# Substitutions in a nanobody against a Streptomyces acyl carrier protein

Target, acyl carrier protein from Streptomyces: MTEQGITEQGVTDVLEQLLIAHSPELRDGSASVSPQARLVDLGIDSLELLSLAADIEDAFRIDIDDSDLDTAKTVADLARIVDAASGTGPA

Starting nanobody (VHH): QLQLVESGGGLVQAGGSLRLSCTASGSTGAMGWFRQGPGKEREFVAVVGSSGSITIYVDSVKGRFTISRDNAKNTLYLQMNSLKSEDTAVYYCAAKSAEDRRRRYWGKGTRVTVSS

Backbone model:
Amino acid sequence: MTEQGITEQGVTDVLEQLLIAHSPELRDGSASVSPQARLVDLGIDSLELLSLAADIEDAFRIDIDDSDLDTAKTVADLARIVDAASGTGPA
Amino acid sequence: QLQLVESGGGLVQAGGSLRLSCTASGSTGAMGWFRQGPGKEREFVAVVGSSGSITIYVDSVKGRFTISRDNAKNTLYLQMNSLKSEDTAVYYCAAKSAEDRRRRYWGKGTRVTVSS
Repeated sequence: MTEQGITEQGVTDVLEQLLIAHSPELRDGSASVSPQARLVDLGIDSLELLSLAADIEDAFRIDIDDSDLDTAKTVADLARIVDAASGTGPA
Repeated sequence: QLQLVESGGGLVQAGGSLRLSCTASGSTGAMGWFRQGPGKEREFVAVVGSSGSITIYVDSVKGRFTISRDNAKNTLYLQMNSLKSEDTAVYYCAAKSAEDRRRRYWGKGTRVTVSS
């Protein structure tokens, strides 16, 4: 992905696709994506989180800080990180 | 198929240090250390991104353990200082595939026992 802009709608769609790719629970339907979903409940431990973060960085053309990943616990936390790094954060 | 071989475990007195190594048979994405103590669930210890720059630690080891990697040698390290009895566990190396970041591989583990 080169310079394709990421809109607010595209952030949601791309992030959900990446979450599904890294979460057995989402793939088998035992969980669903929601802002409040905890990453650990989706089967995304810290190792998976770093792998997912690398995919997020590639997809959104951003750099994610260690401190943000260290404190990220929910899907909403990841969305906030992406929004802030791509200049679409909530304010 | 990626293979991971841990080494460096052993018996050490509280306050001591150990350095764990994990050599991968090829290139990897993110890598990390997990541990399972007696009668406990496996828990995350530390992880490092593919470049070596991003690290995450469980709170109980921050300031005492340092994760690092040498990509030229396909080797992951865990420097464990100021060891405590609660650090007693089997330590497992884990790695994500470089080619498919969804795939995870595990080593067989190396035992660390911290005595008082």

The site was largely helical, with exposed leucines bordered by acidic residues. In the starting design, binder A30, F34, F44, V47 and I56 covered a patch around target S46, L47 and L50. Binder K96, R101 and R104 formed salt bridges among target D45, E48, D55 and D58, while binder K62 paired with target D70.

All structures and changes in binding were predicted, not measured. Numbering is sequential along each chain and follows no antibody scheme. Each candidate was built on and compared with the reference, the best design up to that point.

## A to F at position 30 and V to I at position 47

If these substitutions were made, binding would probably be severely compromised. In the reference, binder A30 lay against target L50, and binder V47 against target S46, L47 and L50. The candidate could not be placed reliably. Larger side chains may have crowded the leucine patch, but their effects were not separated.

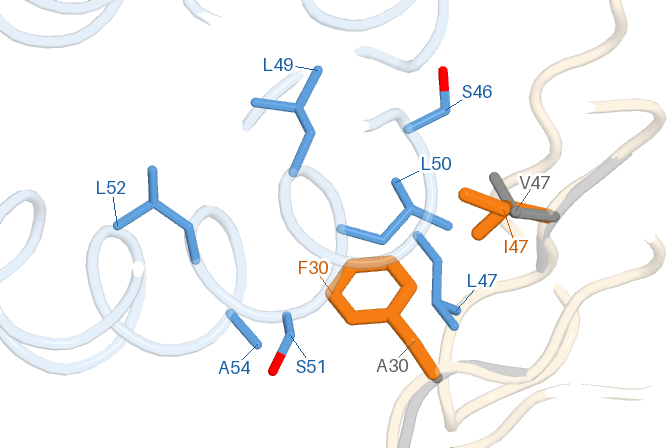
Binder A30 and V47 (old, gray) and F30 and I47 (new, orange), overlaid on the reference pose near target S46, L47 and L50 (blue). These views use one predicted model apiece and draw its polar contacts as dashes; a bond that most other predictions lack is treated as absent in the text.

## I to W at position 56 and A to Y at position 94

With this pair, the candidate likely ranked far below the reference as a binder. Binder I56 had rested on target L50 and L69, while binder A94 only grazed target L47. No dependable pose emerged, so crowding by either new aromatic ring remained a conjecture.

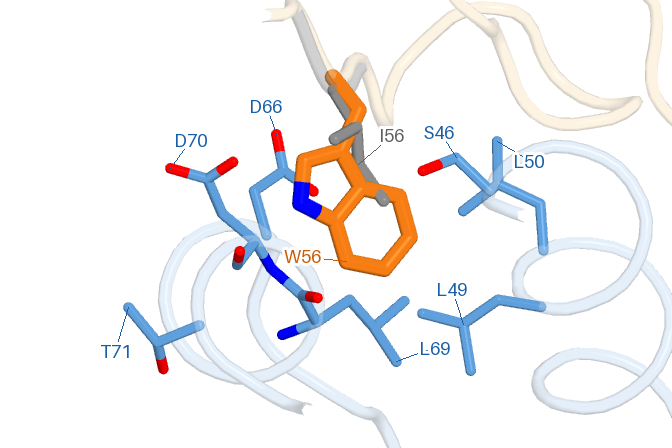
I to W at position 56, overlaid on the reference pose near target L50, D66, L69 and D70.

## I to T at position 54

With this substitution, the prediction was that the binder may well bind more avidly. Binder I54 had packed against target D66 and L69. Threonine gave up L69 but stayed against D66 and formed a hydrogen bond to it. A hydroxyl probably suited this carboxylate better than a hydrocarbon did. The candidate became the reference.

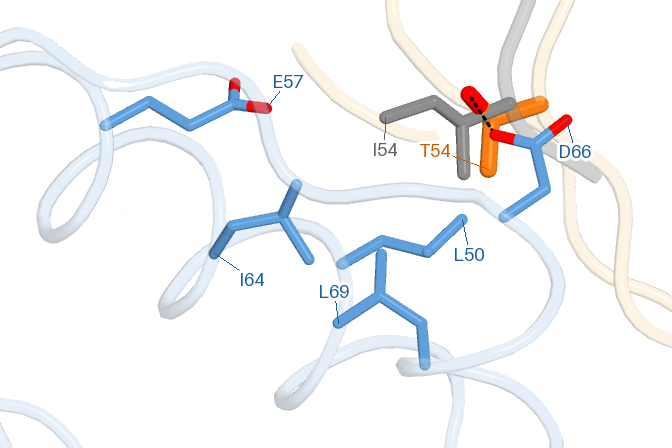
I to T at position 54, with target L50, D66 and L69.

## G to S at position 32

The S32 form of the binder was predicted to grip the target far less tightly. Binder G32 had only brushed target L47, and the candidate had no trustworthy pose. That marginal contact did not explain so large a loss, although serine may have lacked room or disturbed the backbone.

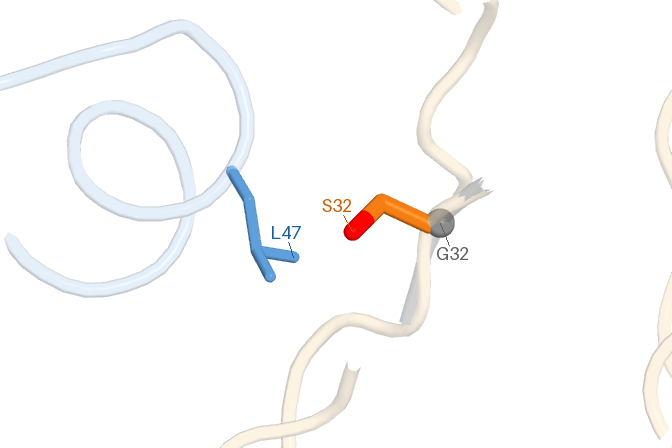
G to S at position 32, overlaid on the reference pose beside target L47.

## T to Q at position 55 and R to L at position 101

If both changes were made, binding would probably be compromised. Binder R101 had formed salt bridges with target D55 and D58 and hydrogen bonds with S51 and A54, whereas leucine merely packed against target H22 and D55. Binder position 55 also lost its faint contact with target D66. The missing polar network was a plausible cause, though not an isolated one.

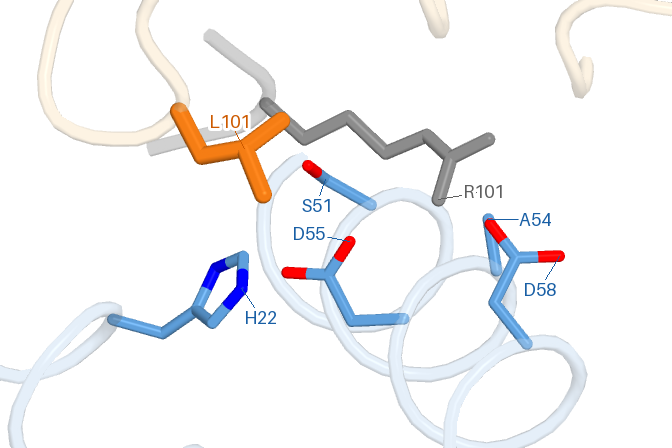
R to L at position 101, with target H22, S51, A54, D55 and D58.

## V to I at position 48 and K to L at position 96

With these substitutions, the candidate likely ranked below the reference as a binder. Binder position 48 scarcely reached target L50 in either form. Binder L96 kept the lysine's packing against target L47 and S51 but lost the salt bridge to E48, suggesting that the charge mattered. Binder R101 also lost its hydrogen bond to target A54.

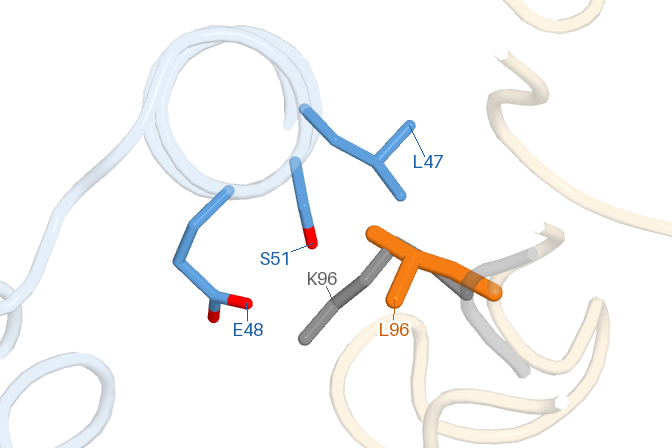
K to L at position 96, with target L47, E48 and S51.

## V to L at position 47 and K to L at position 96

With this pair, the binder was expected to bind much less avidly. Binder V47 had sat on target S46, L47 and L50, and binder K96 had paired with target E48. No reliable complex was obtained. Because L96 had fared less badly in the preceding candidate, the longer side chain at binder position 47 may have added a penalty.

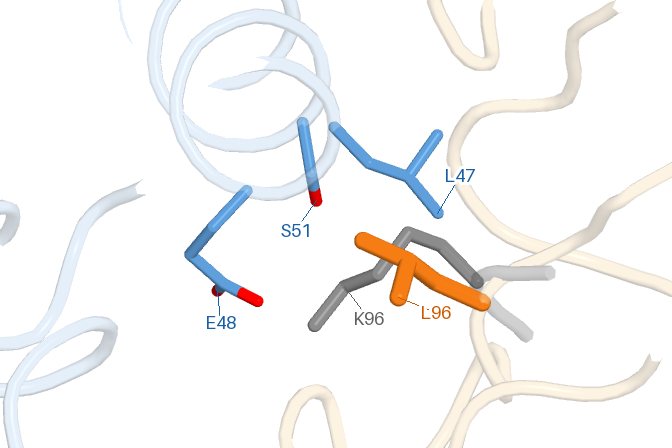
K to L at position 96, beside target L47, E48 and S51.

## K to T at position 96 and R to K at position 101

As modelled, this form gripped the target far less tightly. Binder T96 touched target L47 but no longer reached E48 or S51. Binder K101 retained only the salt bridge to target D55. A new backbone hydrogen bond from binder T55 to target D66 did not compensate. Lysine apparently could not reproduce the reach and hydrogen bonding of arginine, although either substitution could have driven the loss.

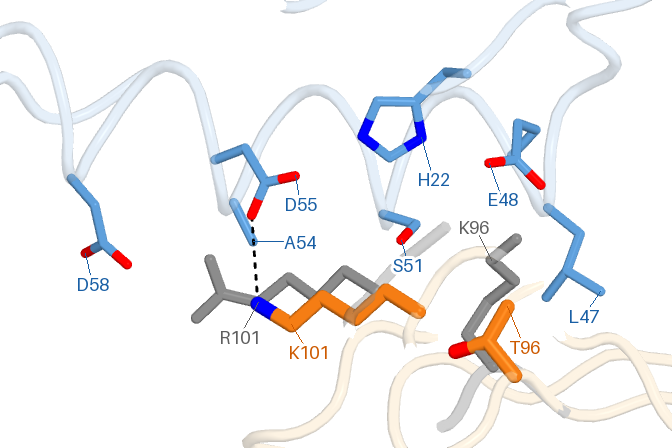
K to T at position 96 and R to K at position 101, with target L47, E48, D55 and D58.

## G to H at position 49

If histidine were placed here, binding would probably be greatly weakened. Binder G49 had lain at the fringe of target L50, and histidine made only glancing contact with target L50, A54 and E57. Binder R101 lost its hydrogen bond to the backbone of target A54, suggesting that the added bulk shifted the partners.

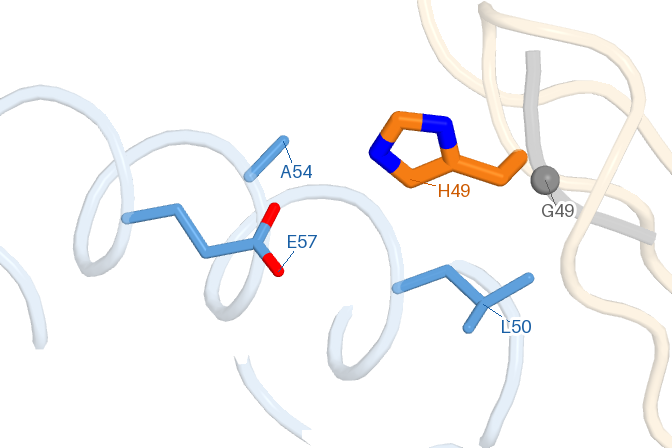
G to H at position 49, with target L50, A54 and E57.

## R to F at position 104

With this substitution, the candidate likely ranked far below the reference as a binder. Binder R104 had formed salt bridges with target D45 and E48 while lying against L47. The candidate's pose was uncertain. Phenylalanine could in principle cover a leucine, but it offered no charge to the flanking acids.

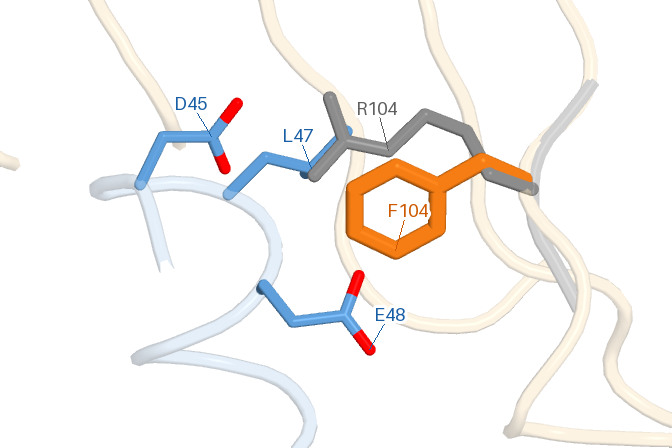
R to F at position 104, overlaid on the reference pose near target D45, L47 and E48.

## G to V at position 49

With valine here, the binder was expected to bind far less avidly. Binder V49 packed against target L50, which glycine had hardly reached, yet binder R101 again lost its hydrogen bond to target A54. Together with the histidine result, this suggested that filling the space cost more than the local packing returned.

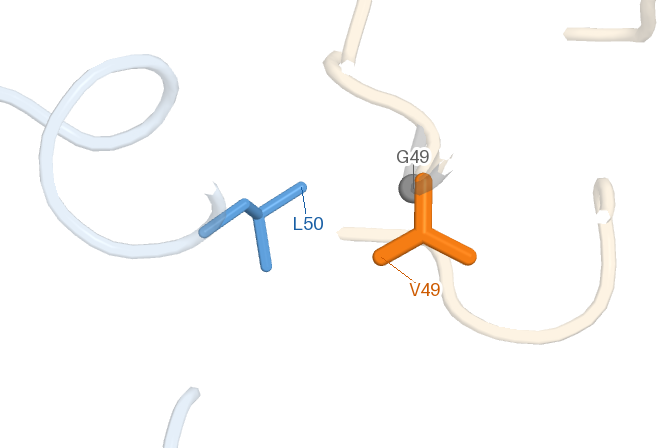
G to V at position 49, beside target L50.

## K to N at position 96 and R to Q at position 104

This form was computed to grip the target much less tightly. In the reference, binder K96 and R104 converged on target E48, and the arginine also paired with target D45. The candidate could not be positioned with confidence. Shorter, neutral amides were presumably poor replacements for positive charges beside these acids.

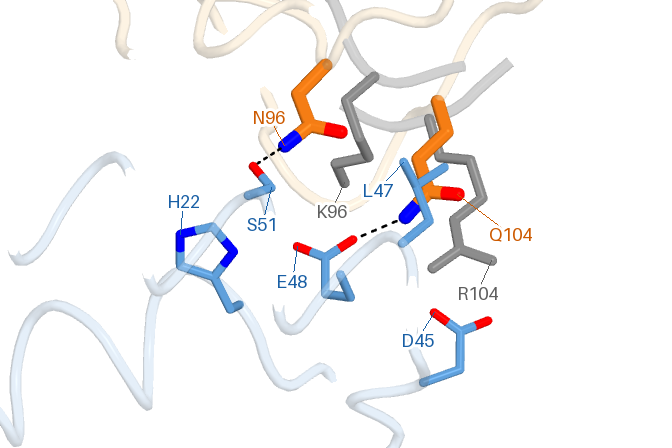
K to N at position 96 and R to Q at position 104, with target D45, L47 and E48.

## T to S at position 54 and R to T at position 102

If these substitutions were made, binding would probably be improved. Binder S54 kept the hydrogen bond to target D66 without the threonine's packing. Binder T102 lay against target A21 and H22, as the arginine had. That arginine had formed no salt bridge, which may have made it dispensable, but the contacts did not explain the gain. Both substitutions were carried forward in the new reference.

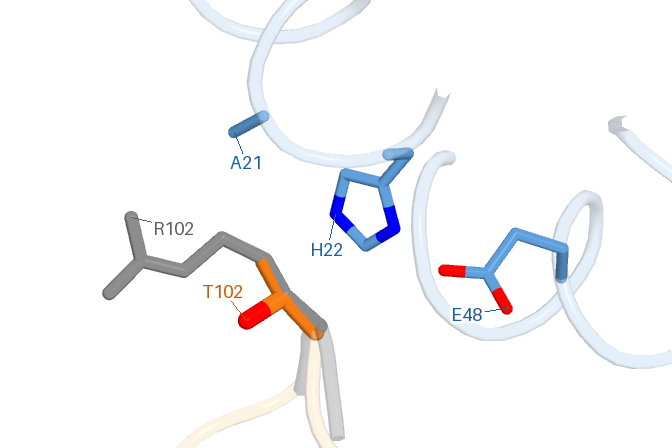
R to T at position 102, with target A21, H22 and E48.

## R to W at position 104

With tryptophan here, the candidate likely ranked far below the reference as a binder. No credible pose was found. Like phenylalanine, tryptophan could not supply the salt bridges of binder R104 to target D45 and E48, supporting the inference that aromatic surface was no substitute for charge here.

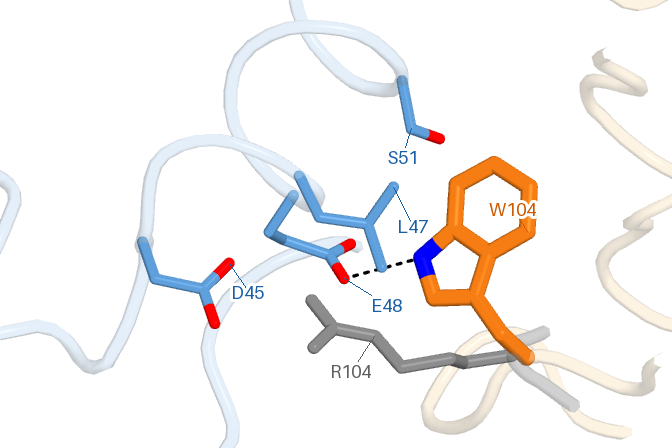
R to W at position 104, with target D45, L47, E48 and S51.

## I to Y at position 56 and T to Y at position 102

With both tyrosines, the prediction was that the binder may well bind far less avidly. Binder Y56 exchanged packing against target S46 and L50 for contact and a hydrogen bond with D70. Binder Y102 touched target A21 and R27, leaving H22. Binder R101 lost its hydrogen bonds to target S51 and A54, so the new peripheral contacts may have come at the expense of central ones.

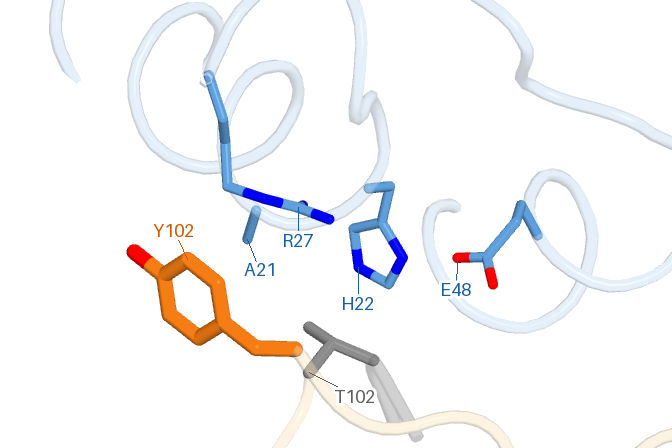
T to Y at position 102, with target A21, H22 and R27.

## M to L at position 31 and K to L at position 96

This form was predicted to grip the target less tightly. Binder position 31 only skimmed target L47, before and after. Binder L96 touched target L47 and E48 but formed no salt bridge. Elsewhere, binder I56 gained contact with target L69, while binder S54 and R101 lost hydrogen bonds to target D66 and S51, respectively. The decline again fitted a role for the lysine's charge.

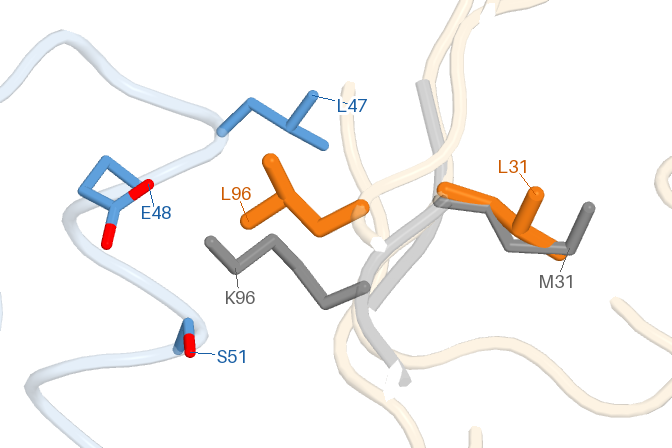
M to L at position 31 and K to L at position 96, with target L47, E48 and S51.

## I to Y at position 56 and T to R at position 102

If this pair were introduced, binding would probably be severely compromised. Binder Y56 left target S46, lay against L50 and D70, and formed a hydrogen bond to the backbone of D66. Binder R102 kept contact with target A21 and H22, while binder R101 lost packing against target D55. Earlier references had carried R102, making the tyrosine the likelier cause, though it was never tested alone.

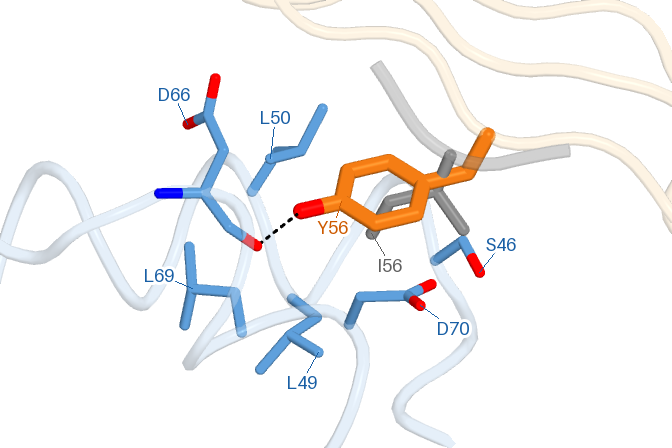
I to Y at position 56, with target S46, L50, D66 and D70.

## The final design and what the target favors

The best design carried I to S at position 54, reached by way of threonine, and R to T at position 102. It was predicted to bind far better than the starting nanobody, and its interface was modelled with moderate confidence.

Final sequence: QLQLVESGGGLVQAGGSLRLSCTASGSTGAMGWFRQGPGKEREFVAVVGSSGSSTIYVDSVKGRFTISRDNAKNTLYLQMNSLKSEDTAVYYCAAKSAEDRTRRYWGKGTRVTVSS

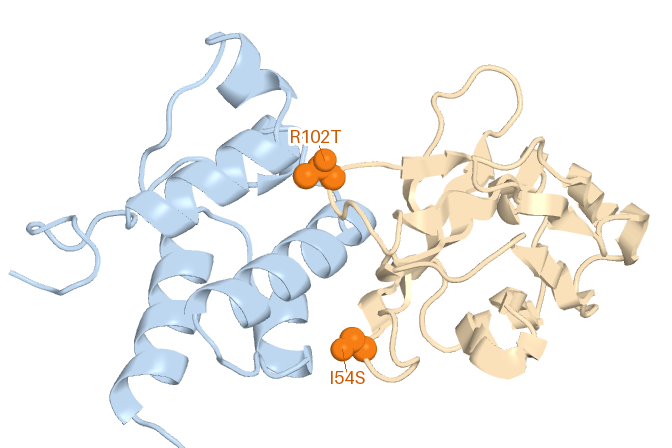
The final complex, with the target pale blue, the binder pale orange and the changed binder side chains S54 and T102 as orange spheres.

The predictions favored a close-fitting hydrophobic center bordered by positive charges. Binder F34, F44, V47 and I56 covered target S46, L47 and L50, with branched aliphatic side chains preferred at binder positions 47 and 56. Around them, binder K96 paired with target E48, binder R104 with target D45 and E48, and binder R101 with target D55 and D58. The evidence was most direct for R104, the only one of these residues substituted alone. At the edges, small hydroxyl-bearing side chains were favored at binder position 54, facing target D66, and at binder position 102, beside target A21 and H22.

The predictions disfavored replacing those salt-bridging residues, adding side chains at binder G32 or G49, and combinations that placed aromatic rings at binder positions 30, 56, 94 or 102. New local contacts did not pay off when the interactions of binder R101 were eroded in exchange.